# Fitting a minibinder to purine nucleoside phosphorylase

A tyrosine, set in a helix among arginines, marked the site on this alphaproteobacterial purine nucleoside phosphorylase. Loops lined much of the surrounding surface, and a 78-residue helical minibinder lay against it. All structures and binding effects described here were computed by a prediction model, and none was measured at the bench.

Target sequence: MIAPHPTPHPTPHLTTPNLTGAGASHGFFSRAGGVSRDIFSSLNVGLGSSDDFSNVVENRLRCRETLGADHLLTLYQIHSADVVIVSEPWSGQGPKADAMATRLKGVALGVLAADCMPFLFIDPDAEIIGAAHAGWRGALAGVLEETVRAMVSLGAKPERISCAVGPCMRQPNFEVGLDVLEAFLKRHPDSETFFAPGANADKRQLDLVGFGRSRLASAGVERLDDVRVCTVDCAADYFSYRASRRAGEPDYGRNLSAIALGSGGGA

Starting binder: MKKYKLTKEEKEIVKKIAKEAVKSDDLVETIVKLLKESGKKNLSYLLHEVMDILEKKYKKVSDSDEEYVDMAKNELYG

The binder's third helix met target Arg245, Pro250 and Asp251. Its fourth helix ran from target Tyr241 and Arg137, past His79, to the loop spanning Gly48 to Ser50. Each variant was made from the working design, the best one so far, and compared with it.

## 1. H48R and Y77R

The substitutions H48R and Y77R gave a far poorer predicted binder, and neither was kept. In the third helix, binder His48 had rested against target Arg245 and Pro250. Near the end of the fourth, binder Tyr77 had covered target Gly48, Ser49 and Ser50.

The model could not place the variant reliably, so there were no new contacts to read. An arginine beside target Arg245 may have been repelled, and a flexible, charged chain may have been a poor replacement for the tyrosine ring. Either could have been responsible.

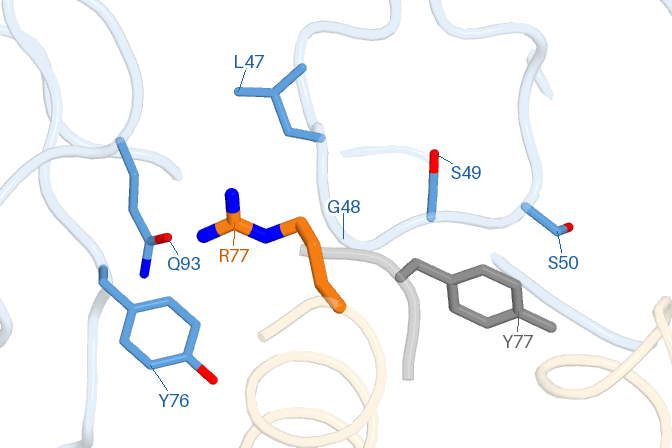
Y77R near target Gly48, Ser49 and Ser50, with the old side chain in gray, the new one in orange and target residues in blue. In every panel, a dashed line is a polar contact in that particular model; some don't hold up in repeat predictions, and the text doesn't count them.

## 2. E66K and Y68R

With E66K and Y68R in the fourth helix, predicted affinity fell sharply, and the starting sequence remained the working design. Binder Glu66 had lain against target Tyr241, close to the like charge of Asp115, while binder Tyr68 only grazed target Arg137.

On paper, a lysine might have paired with target Asp115, but no dependable binding mode emerged. Adding positive charge to a surface already bearing Arg137 and Arg242 may have outweighed any such benefit.

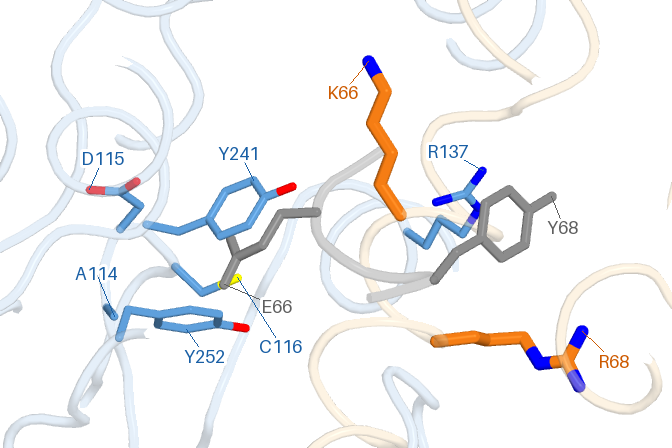
E66K and Y68R, laid onto the earlier design's pose, near target Asp115, Arg137 and Tyr241.

## 3. E66G and K73R

The modelled interaction weakened when E66G was combined with K73R, and the pair was dropped. Glycine gave up most of binder Glu66's packing on target Tyr241, and it generally makes a helix less stable. Further along that helix, binder Arg73 retained the lysine's salt bridge to target Asp251, but lost contact with Tyr252 and approached the positive Arg254.

The whole binder shifted, and its Tyr77 came away from target Gly48 and Ser49. New hydrogen bonds from binder Ser62 and Asp63, in the loop before the fourth helix, evidently did not compensate.

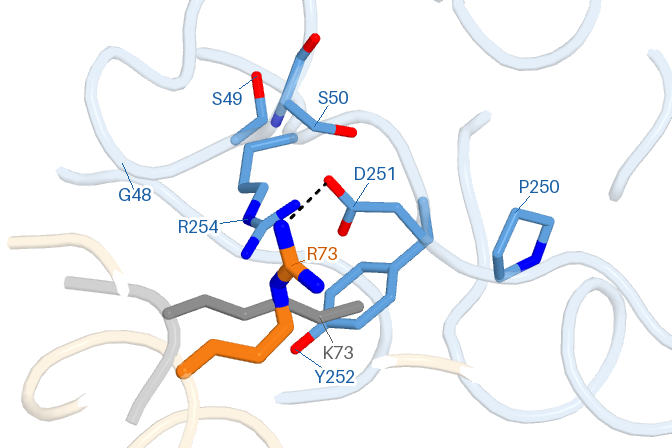
K73R beside target Asp251, Tyr252 and Arg254.

## 4. V69W and K73W

V69W and K73W, a turn apart on the fourth helix, were together expected to hurt binding and were not retained. Binder Val69 had sat against target Tyr241, whereas the much larger tryptophan hardly reached it. Binder Trp73 still lay against target Asp251 and Tyr252 and hydrogen-bonded to the aspartate, but a neutral ring could not form the salt bridge.

Binder Ser44 also lost its hydrogen bond to the backbone of target Pro250. Salt bridges appeared elsewhere, yet on balance the extra bulk seemed to spoil the fit.

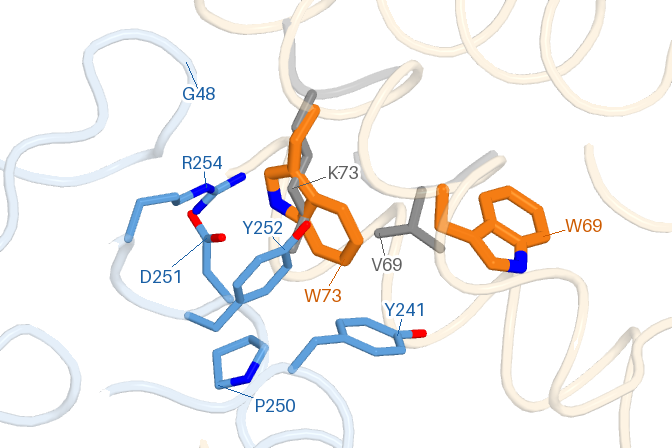
V69W and K73W near target Tyr241, Asp251 and Tyr252.

## 5. E75K

E75K, a charge reversal late in the fourth helix, increased predicted affinity, and this variant became the working design. Binder Glu75 had hydrogen-bonded to target Tyr76, which the lysine merely brushed, so the local contacts did not explain the gain.

The benefit may have been indirect. Binder Glu66 acquired a salt bridge to target Arg242, and binder Glu67 gained a hydrogen bond to target His79 and contact with Gly135, although binder Lys73 drew away from target Tyr252.

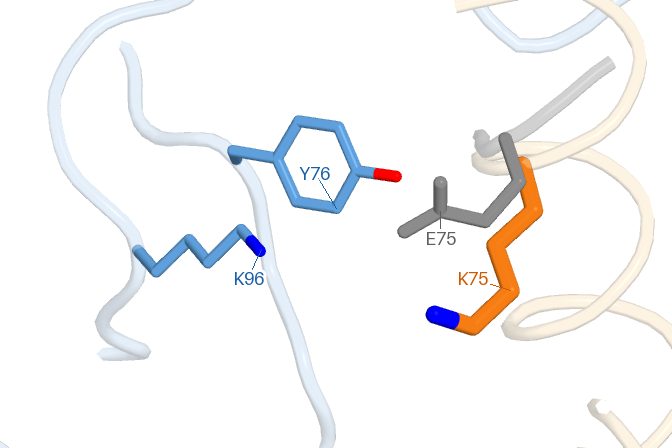
E75K with target Tyr76 and Lys96.

## 6. H48F and E66D

Pairing H48F with E66D strengthened the modelled interaction, and both were carried forward. Binder Phe48 preserved the histidine's contacts with target Arg245 and Pro250 and extended them to Tyr241, Asp251 and Tyr252. A nonpolar ring plausibly suited this surface of tyrosines, proline and arginine side chain. Nearby, binder Ser44 gained a hydrogen bond to target Asp251, and binder Tyr45 formed a backbone hydrogen bond with target Pro250.

Binder Asp66 had the same partners as the glutamate, including the salt bridge to target Arg242. The contacts therefore pointed toward the phenylalanine, though this variant alone could not separate the two substitutions.

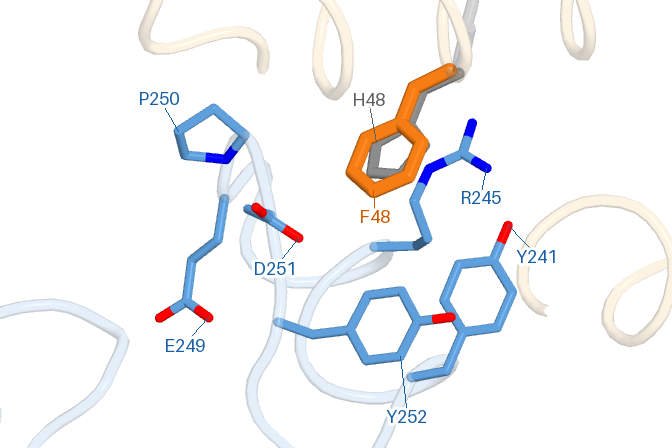
H48F among target Tyr241, Arg245, Pro250, Asp251 and Tyr252.

## 7. D66E and Y68R

Predicted affinity was essentially unchanged by D66E with Y68R, so the working design stood. Either acid at binder position 66 paired with target Arg242. Binder Tyr68 had by now come to lean on target Arg137 and hydrogen-bond to it, and the arginine replaced those contacts with a nearby like charge, at little apparent cost.

This tolerance suggested that Lys66 had been the main difficulty in variant 2, although the background sequence differed.

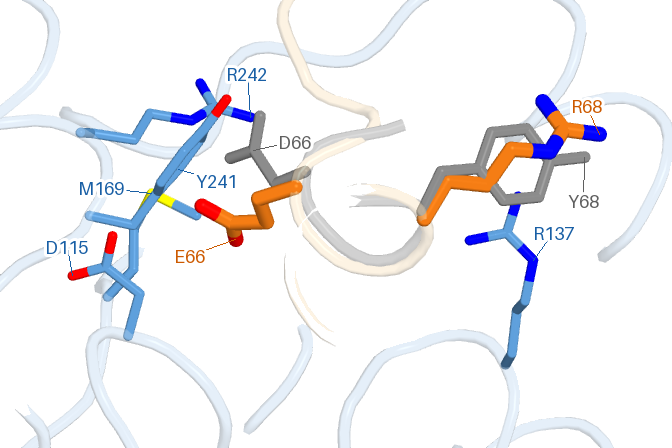
D66E and Y68R near target Asp115, Arg137, Tyr241 and Arg242.

## 8. E67F

The single substitution E67F produced a poorer predicted binder and was set aside. Near the start of the fourth helix, binder Glu67 had formed a salt bridge with target Arg137 and hydrogen bonds to His79 and to the backbone of Trp136 and Arg137.

Phenylalanine still touched target His79 and Arg137 but made none of those polar interactions. This spot offered hydrogen-bond donors and a positive charge, and apparently called for a carboxylate to satisfy them.

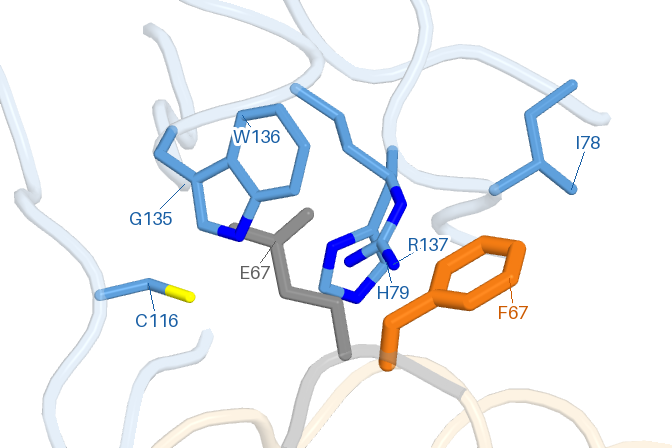
E67F beside target His79, Gly135, Trp136 and Arg137.

## 9. F48I

F48I decreased predicted affinity, and the working design kept its phenylalanine. In the binder's third helix, isoleucine still reached target Tyr241 and Arg245, but no longer Pro250, Asp251 or Tyr252.

Hydrophobicity alone thus seemed insufficient. The broad, flat ring could span the target's helix and the loop beyond it, which the shorter, branched chain did not.

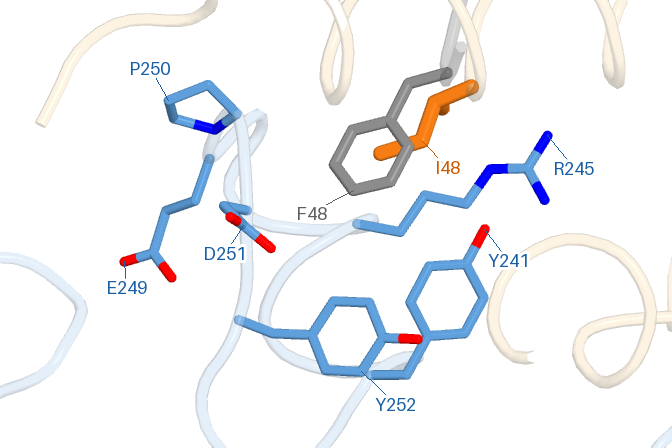
F48I near target Tyr241, Arg245, Pro250 and Tyr252.

## 10. M1T

At the binder's amino terminus, M1T left the modelled interaction about as strong as before and was not adopted. Neither methionine nor threonine made lasting contact with the target. Small differences elsewhere, including a hydrogen bond from binder Ser64 to the backbone of target Gly177, had no evident net effect.

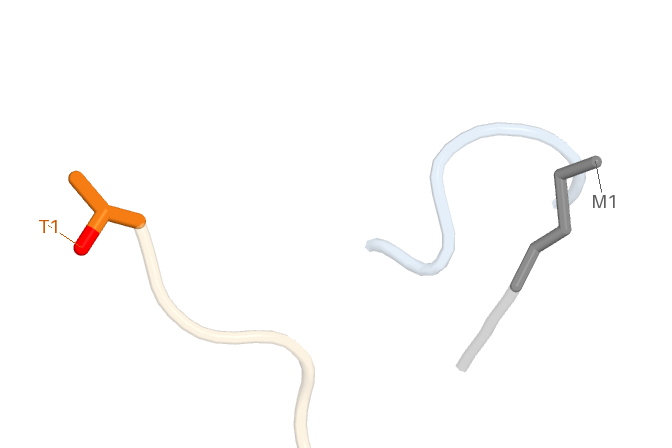
M1T, with the old binder laid onto the new pose and no target residue near enough to draw.

## 11. V69P and K73L

Introducing V69P and K73L made the modelled interaction weaker, and both were discarded. Binder Pro69 maintained the valine's contact with target Tyr241, but proline lacks the amide hydrogen needed within a helix and may have strained it. Binder Leu73 settled against target Tyr252, giving up the salt bridge to Asp251 along with the lysine's proximity to Arg254.

Binder Ser44 lost its hydrogen bond to target Asp251 too. Losing these partners for the aspartate was a plausible cost, but could not be separated from the proline's effect.

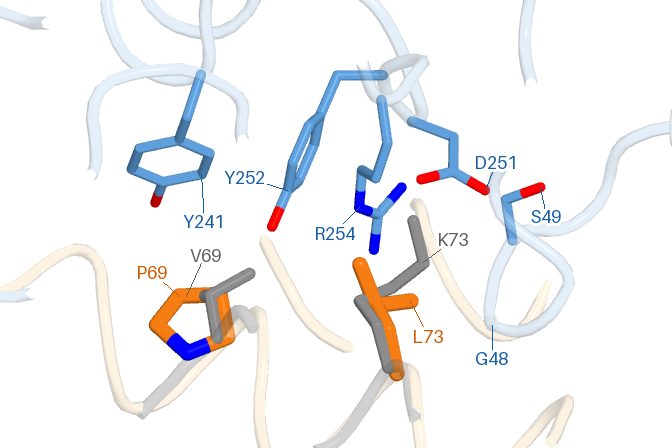
V69P and K73L near target Tyr241, Asp251, Tyr252 and Arg254.

## 12. Y77L

Y77L was expected to hurt binding severely, and the tyrosine stayed. Leucine at the end of the binder's fourth helix touched the same target residues, Gly48, Ser49 and Ser50, while binder Asp66 lost its salt bridge to target Arg242.

These contacts did not account for so large a drop. A flat ring may lie against a glycine and serine loop more closely than leucine can, a reading that also fitted the arginine in variant 1.

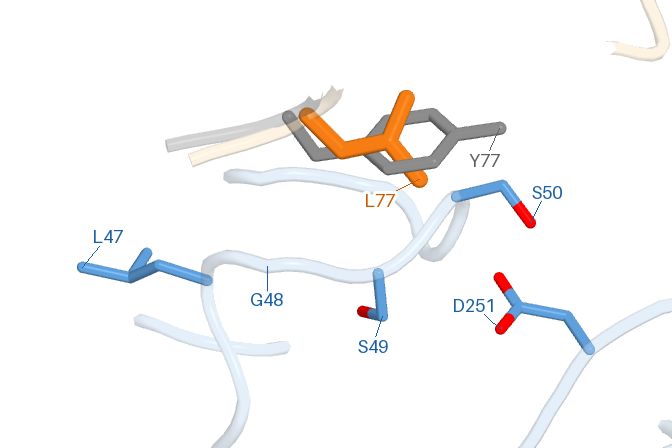
Y77L against target Gly48, Ser49 and Ser50.

## 13. N74Y

The N74Y variant was a poorer predicted binder, leaving the working design as it was. Binder Asn74, in the fourth helix, had hydrogen-bonded to the backbone of target Gln77 and, through its own backbone, to target Tyr76.

Tyrosine lay against target Tyr76, Gln77 and Gln93 but retained neither bond. Wider contact apparently could not replace a small amide well matched to the target's main chain.

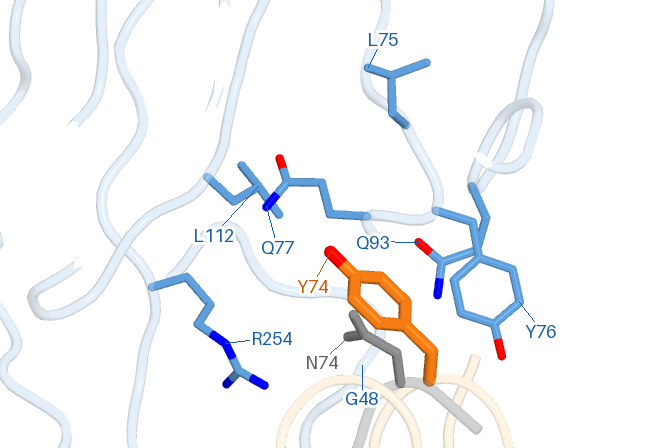
N74Y near target Tyr76, Gln77 and Gln93.

## 14. Y45E and S64P

Predicted affinity increased with Y45E and S64P, and both entered the working design. In the third helix, binder Glu45 stayed against target Pro250 but lacked the earlier backbone hydrogen bond. In the loop before the fourth helix, binder Pro64 gave up the serine's contacts with target Trp136 and only skimmed Arg242. Binder Asp66 also lost its salt bridge to that arginine.

The new contacts lay elsewhere: binder Lys3 formed a backbone hydrogen bond with target Gly248, and binder Tyr4 settled on target Glu249 and Pro250. Removing Tyr45 may have made room for the binder's amino-terminal segment, and proline may have stiffened its loop, but neither substitution was tested alone.

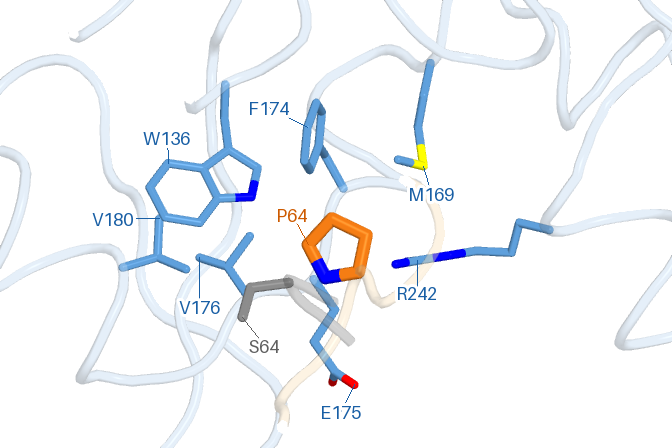
S64P near target Trp136, Glu175 and Arg242.

## The final design

The best design overall carried Y45E, H48F, S64P, E66D and E75K. It was a far better predicted binder than the starting sequence, and its interface was modelled with confidence.

Final binder: MKKYKLTKEEKEIVKKIAKEAVKSDDLVETIVKLLKESGKKNLSELLFEVMDILEKKYKKVSDPDDEYVDMAKNKLYG

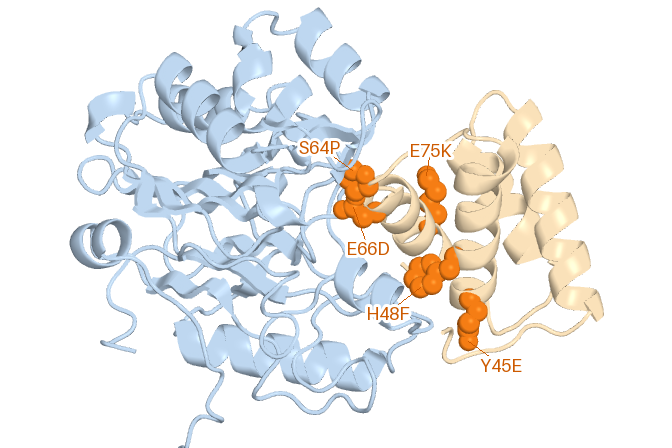
The final complex, with the target in pale blue, the binder in pale orange and side chains differing from the start as orange spheres.

## What this target wants from a binder

The predictions favored aromatic rings at two binder positions: Phe48, spanning target Tyr241, Arg245 and the Pro250 loop, and Tyr77, covering the target's Gly48 to Ser50 loop. Aliphatic replacements were expected to hurt at both, most severely at 77.

Between them, the model preferred well-matched polar groups, with binder Glu67 at target His79 and Arg137, and binder Asn74 at the backbone of target Gln77. Aromatic replacements lowered predicted affinity at both. Binder Lys73 paired with target Asp251 and binder Val69 lay on target Tyr241; every alternative fared worse, though always in a double substitution. Binder Ser44, Asp52 and Asp70 bonded to target Pro250, Arg245 and Arg254 respectively, but were never varied.

At binder position 66, either acid served, while variants carrying lysine or glycine did poorly. Lys75 and the Glu45 and Pro64 pair were favored for less certain reasons, and binder positions 1 and 68 appeared tolerant. Overall, the predictions argued against bulk in place of fitted hydrogen bonds, and for caution with positive charge near the target's Arg242 and Arg245.